# Sequence changes in an antibody Fv modelled against a bacterial antibiotic biosynthesis monooxygenase

The target was a bacterial antibiotic biosynthesis monooxygenase: MVIVVFGTKMRADADLEDYARHSQRMRELVQQIPGFISIKGFVGEDGEEISIARFDSESAVKAWRSHPEHLLTQRRAREIFYASYWVQVCHTVRDYEWGLDTGRVNRFAASRDSG

The starting Fv, with heavy (HC) and light (LC) chains each numbered sequentially, was: VH: EVQLVQSGPELKKPGASVKVSCKASGYDISISSLNWVRQAPGQGLEWMGWILALIGEITYADDFKGRFVFSLDTSVSTAYLQISSLKAEDTAVYYCERVFEGSNWGQGTLVTVSS VL: DIQVTQSPSSLSASVGDRVTITCITSTDEDVWLNWYQQKPGKVPKLLISGATNLQPGVPSRFSGSGSGTDFTLTISSLQPEDVATYYCLQLHSHPFTFGQGTKVEIK

Predicted complex (target, then binder):
């Protein structure tokens, strides 16, 4: 599994309603990528926004990175929305959850690395 | 249901103008991308350009810069292709296409230019 | 501009045959590539988006793959209703470009 962590800080003059429209479009398009798993956004106490996107493979991340609307929207965001941003692309090495009712459950098999 | 309904066929003389409409329903045309595609009789598909309404960008392929103008009227959910100074070689079927969301094509508009 | 070379320009095959159509791009960068089917007298239809994403309602005998500059549409077992012209479209950089088309016929 490949995880993309994307952190942004907005310009003081950014139109946040317009940004929300752009973000919603991107969330709709990424659903079209084969191997896309999930995306979730967070807002920090300092106003930094972080999104965590999960893909089943590096090829799925490449497909999303090459998507023409995504590329143009990122360019637009650099011009009028972002003061700064950072990106980390990570491989999952361990993945489980614990629930009060379920106990520990492994959510991810390491079989993609079994070569 | 997503639909793209184009205006009917046009018969024009060289030097005239034509305006092809593409009315969208079932989605928000103001946030989606829309391709224009030409197919001359007996020929293959040719990308003319697109509108990416969300970021306000219109792009034309080189052969379509000048006499071909794309526009969008979001109040009536309609895209337009206007061709000025029509030439015989403009005789073709013109398609609009919604891209990246399960591709929807208009039914095509035949424009015939004859002296 | 990115050039797209589609081959073959036409082919004739029997029902049940495996059919392969290729598009080769002039760039070594990651390319978003769509495959379209146009049946005689019909509007084009998207089969495969982003090289590999089979569209809803498209039969599972259709598949797409890509490796660097080489992209392939495969029909694993050709059916009579697959008689059509097939096009690829590269959506990597402007201007986007269609392949020349592959006309598929039944022997």
């Amino acid at each position: 599994m490949v995880i993309v962590v994307f952190g942004t800080k907005m310009r003081a003059d950014a139109d946040l309603e317009d940004y929300a429209r752009h973000s919603q479009r991107m969330r709709e398009l990424v659903q079209q990528i084969p191997g896309f798993i999930s995306i979730k956004g967070f807002v920090g106490e300092d106003g930094e926004e972080i999104s965590i996107a999960r893909f089943d493979s590096e090829s799925a991340v490449k497909a999303w990175r090459s998507h023409p609307e995504h590329l143009l929207t990122q360019r637009r965001a650099r011009e009028i929305f972002y003061a700064s941003y950072w990106v980390q692309v990570c491989h999952t090495v361990r993945d489980y959850e614990w629930g009060l009712d379920t106990g520990r459950v492994n959510r991810f098999a390491a079989s993609r690395d079994s070569g | 249901e997503v639909q793209l309904v184009q205006s009917g066929p046009e018969l024009k003389k060289p030097g005239a103008s034509v305006k092809v409409s593409c009315k969208a329903s079932g989605y928000d045309i103001s946030i989606s991308s829309l391709n224009w595609v030409r197919q001359a009789p007996g020929q293959g598909l040719e990308w003319m350009g697109w509108i990416l309404a969300l970021i306000g960008e219109i792009t034309y392929a080189d052969d379509f810069k000048g006499r071909f103008v794309f526009s969008l009227d979001t109040s009536v959910s309609t895209a337009y292709l206007q061709i000025s100074s029509l030439k015989a070689e403009d005789t073709a079927v013109y398609y609009c296409e919604r891209v990246f969301e399960g591709s929807n094509w208009g039914q095509g508009t035949l424009v015939t230019v004859s002296s | 501009d990115i050039q797209v070379t589609q081959s073959p320009s036409s082919l004739s095959a029997s029902v049940g045959d495996r059919v392969t159509i290729t598009c080769i791009t002039s760039t070594d960068e990651d390319v978003w590539l769509n495959w379209y089917q146009q049946k005689p007298g019909k509007v084009p239809k998207l089969l495969i988006s982003g090289a590999t994403n089979l569209q809803p309602g498209v039969p599972s005998r259709f598949s797409g793959s890509g490796s660097g500059t080489d992209f392939t549409l495969t029909i694993s077992s050709l059916q009579p209703e697959d008689v059509a012209t097939y096009y690829c479209l590269q959506l990597h950089s402007h201007p986007f470009t269609f392949g020349q088309g592959t006309k598929v016929e039944i022997k």

Binding was never measured, and all structures and outcomes described here are computational predictions.

## 1. HC L54K/E101Y

With HC L54K/E101Y, predicted affinity was far lower, and the starting design remained the parent sequence. HC Leu54 had rested against target Arg21, His22 and Arg25, while HC Glu101 formed a salt bridge with that same Arg25. The mutant could not be placed reliably. Adding a positive charge and removing a negative one beside this basic patch were both plausible causes.

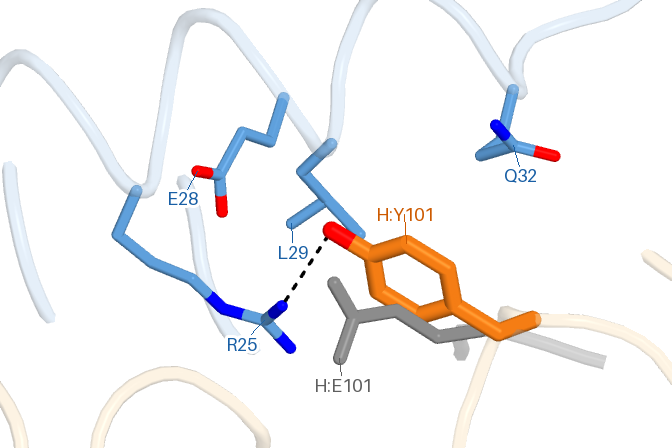
HC E101Y near target Arg25, Glu28, Leu29 and Gln32, with the old side chain gray, the new one orange and target residues blue. Dashes in these pictures mark polar contacts in a single prediction; the discussion ignores those that don't recur across predictions.

## 2. HC G102E and LC D30S/F96I

Combining HC G102E with LC D30S/F96I left predicted affinity about level, and the changes were not kept. LC Asp30 had touched target Lys62, and LC Phe96 target Pro68, whereas none of the three new residues made a lasting contact. Gains elsewhere, including a hydrogen bond from LC Trp32 to the backbone of target Ala63, may have offset the losses.

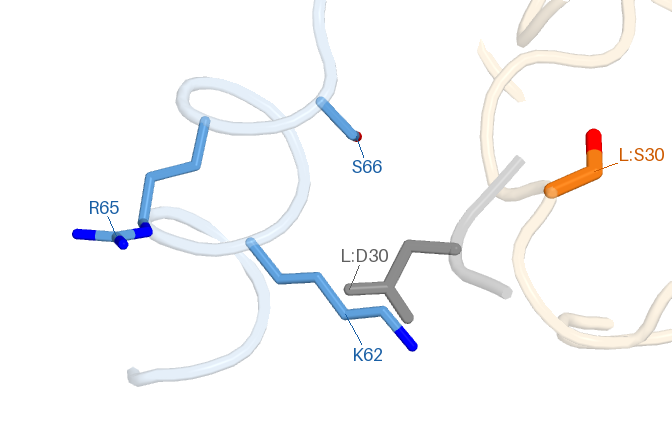
LC D30S beside target Lys62, Arg65 and Ser66.

## 3. HC I55L/F100R and LC L91F

The mutant carrying HC I55L/F100R and LC L91F was expected to be a much weaker binder and was discarded. HC Phe100 had covered target His67, Pro68 and Glu69, and HC Ile55 had met target Leu72 and Arg76. No dependable arrangement emerged afterwards. Arginine may have been a poor substitute for the aromatic ring despite the nearby glutamate, although its effect was not isolated.

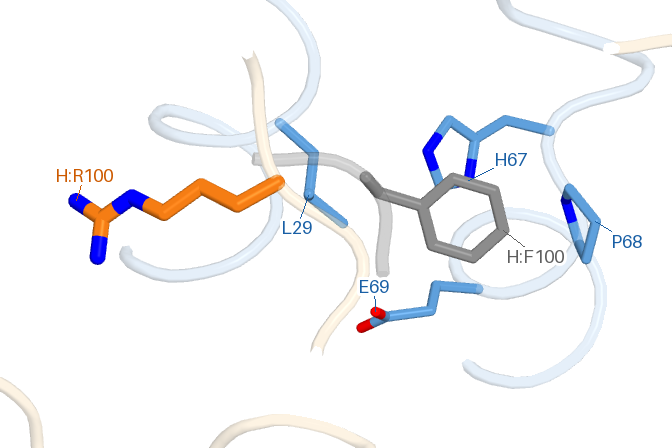
HC F100R, overlaid on the parent's pose, with target Leu29, His67, Pro68 and Glu69.

## 4. HC I31S/I55Y

After HC I31S/I55Y, the modelled interaction was about as strong as before, and the parent sequence stood. HC residue 31 kept its hydrogen bond to target Arg25, as a backbone bond can when the side chain changes. HC Tyr55 retained target Leu72 and Arg76, reached His22, and hydrogen-bonded to Thr73 and the Glu69 backbone. The larger ring appeared to fit, but the pair brought no net benefit.

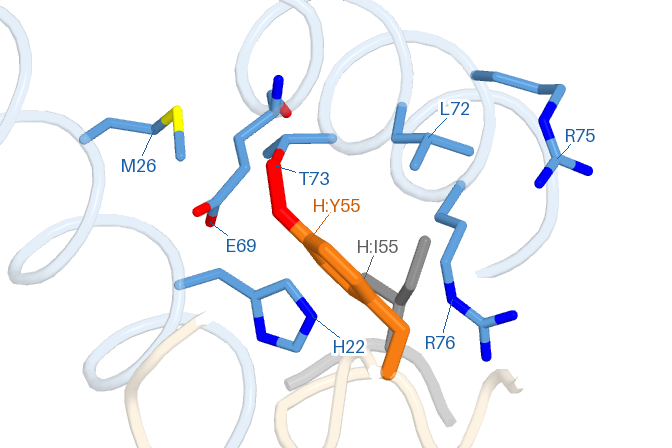
HC I55Y among target residues including His22, Glu69, Leu72, Thr73 and Arg76.

## 5. HC L52S and LC L91G

HC L52S with LC L91G made no appreciable difference to predicted affinity and was not adopted. Serine gave up the packing of HC Leu52 against target Glu69 and Leu72, while LC residue 91 stayed marginal. New backbone hydrogen bonds, from HC Leu54 to target His22 and HC Ile55 to target Arg76, possibly compensated.

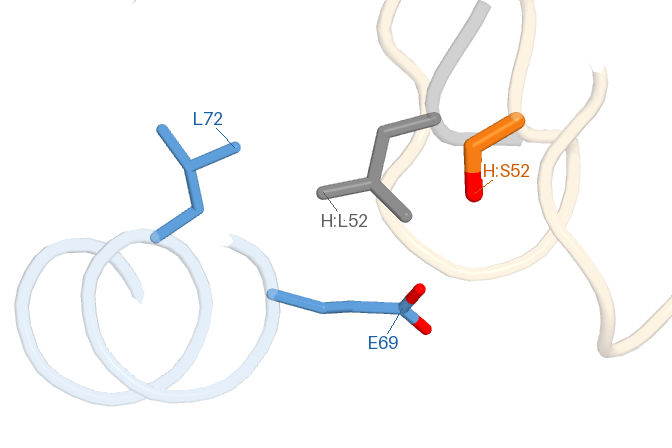
HC L52S with target Glu69 and Leu72.

## 6. HC L54H and LC W32L/T52Y

Introducing HC L54H and LC W32L/T52Y made the Fv far less likely to bind, by the model, so the parent sequence was retained. LC Trp32 had spanned target Ile33, Ala63, His67 and Pro68, a surface that leucine probably could not cover. Histidine also made HC residue 54 more polar, while LC Thr52 had only grazed target Pro34. Without a trustworthy complex, the loss could not be apportioned.

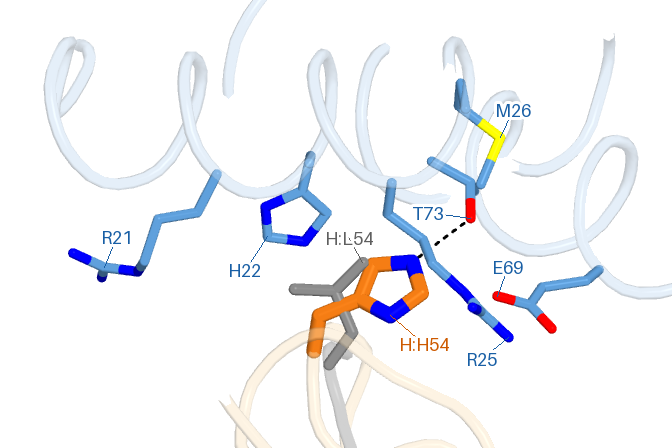
HC L54H among target residues including Arg21, His22 and Arg25.

## 7. HC S32G/L34M/L52F

With HC S32G/L34M/L52F, the modelled interface improved, and this mutant became the parent sequence. HC Phe52 lay against target Glu69 and Leu72, as leucine had. HC Gly32 was peripheral, and HC Met34 made no consistent contact. Between those two, however, HC Ser33 gained a backbone hydrogen bond to target Glu69. Glycine may have let the loop settle, or the ring may have filled its site better.

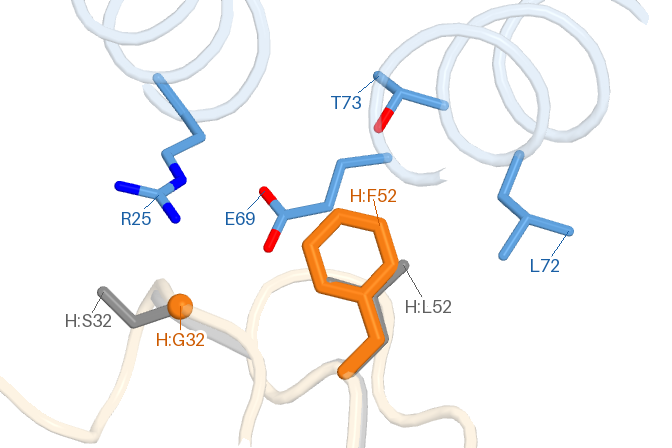
HC L52F and S32G with target Arg25, Glu69, Leu72 and Thr73.

## 8. HC F52H/L54A

HC F52H/L54A weakened the modelled interaction greatly and was dropped. HC Phe52 and Leu54 had together contacted two helical stretches of the target, around Glu69 and His22, and the mutant had no well-defined position on it. A more polar ring and a much shorter side chain probably removed too much nonpolar packing at once.

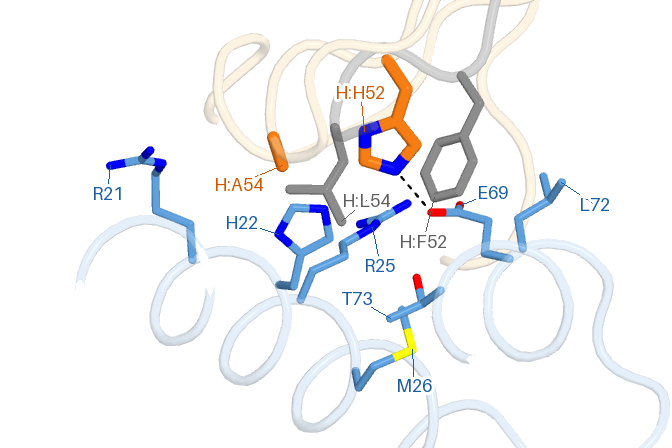
HC L54A and F52H with target residues including His22, Arg25, Glu69 and Leu72.

## 9. HC G32S/F52L

The double reversion HC G32S/F52L lowered predicted affinity and was not kept. HC Ser32 hydrogen-bonded to target Arg25, but HC Leu52 no longer reached target Leu72, and HC Ser33 lost its backbone bond to target Glu69. Since HC Met34 was still present, the earlier gain seemed to depend on HC Gly32, Phe52 or both.

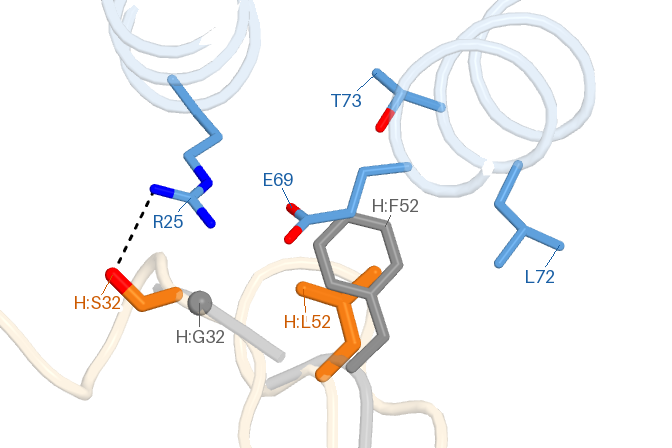
HC F52L and G32S near target Arg25, Glu69, Leu72 and Thr73.

## 10. HC L54M and LC D30T

Pairing HC L54M with LC D30T gave a mutant expected to be a stronger binder, and both changes were carried forward. HC Met54 preserved the packing against target Arg21, His22 and Arg25 and added a backbone hydrogen bond to His22. LC Thr30 surrendered the aspartate's contact with target Lys62 and its salt bridge to Arg65. Flexible methionine may have seated the heavy chain better, since HC Ile31, Trp50 and Ile55 all gained contacts, although HC Phe52 lost target Leu72. Neither change was tested alone.

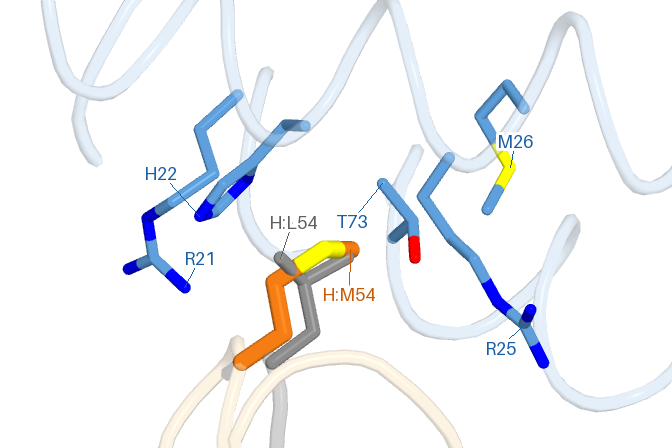
HC L54M with target Arg21, His22, Arg25, Met26 and Thr73.

## 11. LC T30D/H94F

Under LC T30D/H94F the modelled interface deteriorated, leaving the parent sequence in place. Locally both changes added packing, LC Asp30 with target Lys62 and LC Phe94 with target Leu72. Yet HC Met54 lost its bond to target His22, and both it and HC Ile31 parted from target Arg21. The light-chain contacts may have come at the expense of heavy-chain fit.

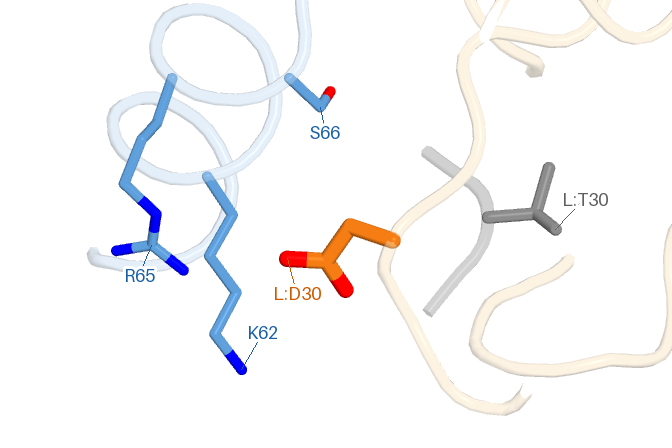
LC T30D, with the parent laid onto the mutant's pose, beside target Lys62, Arg65 and Ser66.

## 12. HC G32R/G102M

For HC G32R/G102M, predicted affinity was higher, and the mutant took over as the parent sequence. HC Arg32 packed against target Arg25, which glycine had only brushed, while HC Met102 had no persistent partner. Arginines can stack despite their like charges, which may have applied here. An unfavorable approach of HC Glu101 to target Glu28 also disappeared, so either change could have contributed.

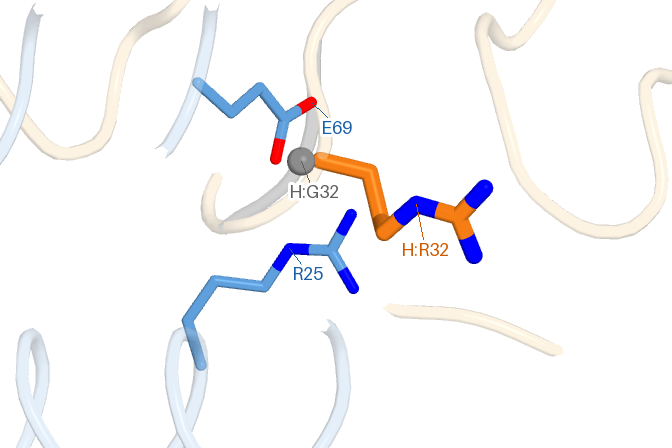
HC G32R with target Arg25 and Glu69.

## 13. HC I55F and LC W32H/H92W

HC I55F together with LC W32H/H92W was much less likely to bind, by the model, and was set aside. LC Trp32 had contacted target Ile33, Ala63 and Ser66 through Pro68, and hydrogen-bonded to the Ala63 backbone. No credible complex was obtained. Because tyrosine had earlier been tolerated at HC position 55, suspicion fell more on the smaller ring at LC position 32 or the added bulk at LC position 92.

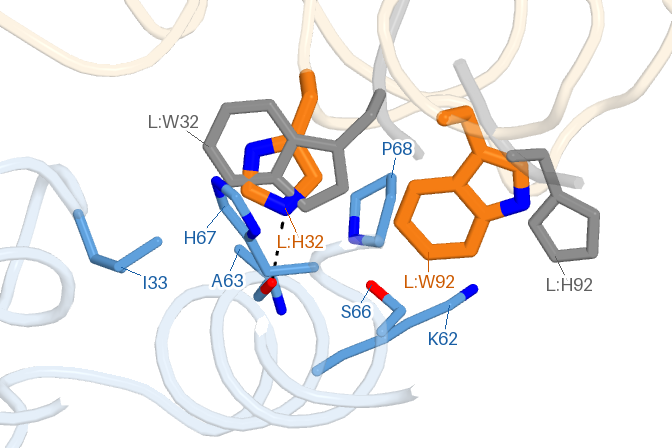
LC W32H and H92W among target residues including Ile33, Ala63, His67 and Pro68.

## 14. HC E101P and LC H94F

With HC E101P and LC H94F, the modelled interaction became weaker, and neither change was retained. Proline still touched target Gln32 but could not form the salt bridge to target Arg25, which also lost its packing with HC Arg32. LC Phe94 again reached target Leu72. The glutamate's negative charge may have helped hold the two arginines together.

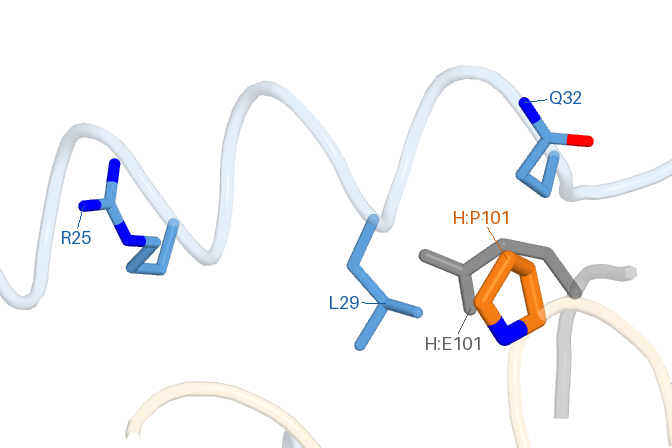
HC E101P near target Arg25, Leu29 and Gln32.

## 15. HC M54L/E101P

HC M54L/E101P produced a far lower predicted affinity and was rejected. The salt bridge to target Arg25 was again absent. HC Leu54 held on to target His22 and Arg25 but missed Thr73, which methionine reached in this parent. The steeper fall than in the preceding mutant suggested a cost for leucine, although the modest contact losses did not fully explain its size.

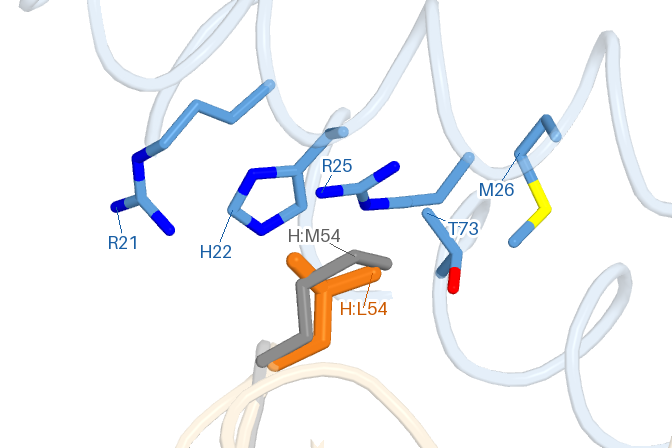
HC M54L beside target Arg21, His22, Arg25, Met26 and Thr73.

## 16. HC M54L and LC T30D

Restoring two starting residues through HC M54L and LC T30D gave an Fv expected to be a weaker binder, so the parent sequence was kept. HC Leu54 exchanged target Thr73 for Arg21, and LC Asp30 only skimmed the surface. Nearby, LC Val31 lost target Lys62 and Ala63, and LC Trp32 lost its bond to the Ala63 backbone. This supported the methionine and threonine pair without separating their effects.

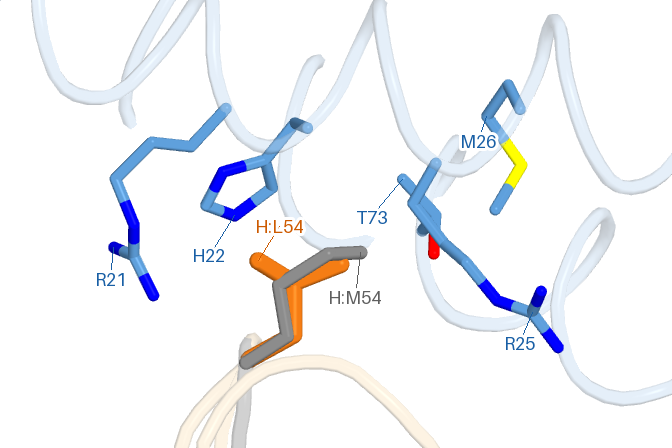
HC M54L shown with target Arg21, His22, Arg25, Met26 and Thr73.

## The resulting design and the target's preferences

Mutant 12 was the best overall, with a confidently modelled interface and a far higher predicted affinity than the starting Fv. It carried HC S32R/L34M/L52F/L54M/G102M and LC D30T: VH: EVQLVQSGPELKKPGASVKVSCKASGYDISIRSMNWVRQAPGQGLEWMGWIFAMIGEITYADDFKGRFVFSLDTSVSTAYLQISSLKAEDTAVYYCERVFEMSNWGQGTLVTVSS VL: DIQVTQSPSSLSASVGDRVTITCITSTDETVWLNWYQQKPGKVPKLLISGATNLQPGVPSRFSGSGSGTDFTLTISSLQPEDVATYYCLQLHSHPFTFGQGTKVEIK

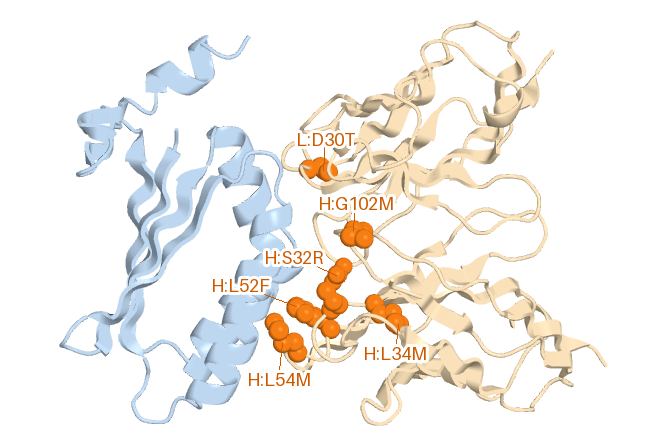
The final complex, with the target pale blue, the binder pale orange and side chains differing from the start as orange spheres.

The predictions favored aromatic cover around target His67, Pro68 and Glu69, supplied by LC Trp32 and HC Trp50, Phe52 and Phe100, with the small, polar HC Ser33 hydrogen-bonding to target Glu69. At HC position 54 they favored a long, flexible, nonpolar side chain, with methionine linking target His22 and Arg25 to Thr73. Target Arg25 appeared best served by an acidic partner at HC position 101, with HC Arg32 packed alongside. HC position 55 accommodated isoleucine or tyrosine against target Leu72 and Arg76, and combinations with threonine at LC position 30 fared better than those with aspartate.

The model disfavored mutants that placed lysine, histidine or alanine at HC position 54, shrank LC Trp32, or replaced HC Phe100 or Glu101. Each of these changes came with others, so the individual preferences remain inferences. Extra contacts alone did not ensure higher predicted affinity, particularly when those around target Arg21, His22 and Arg25 were lost in exchange.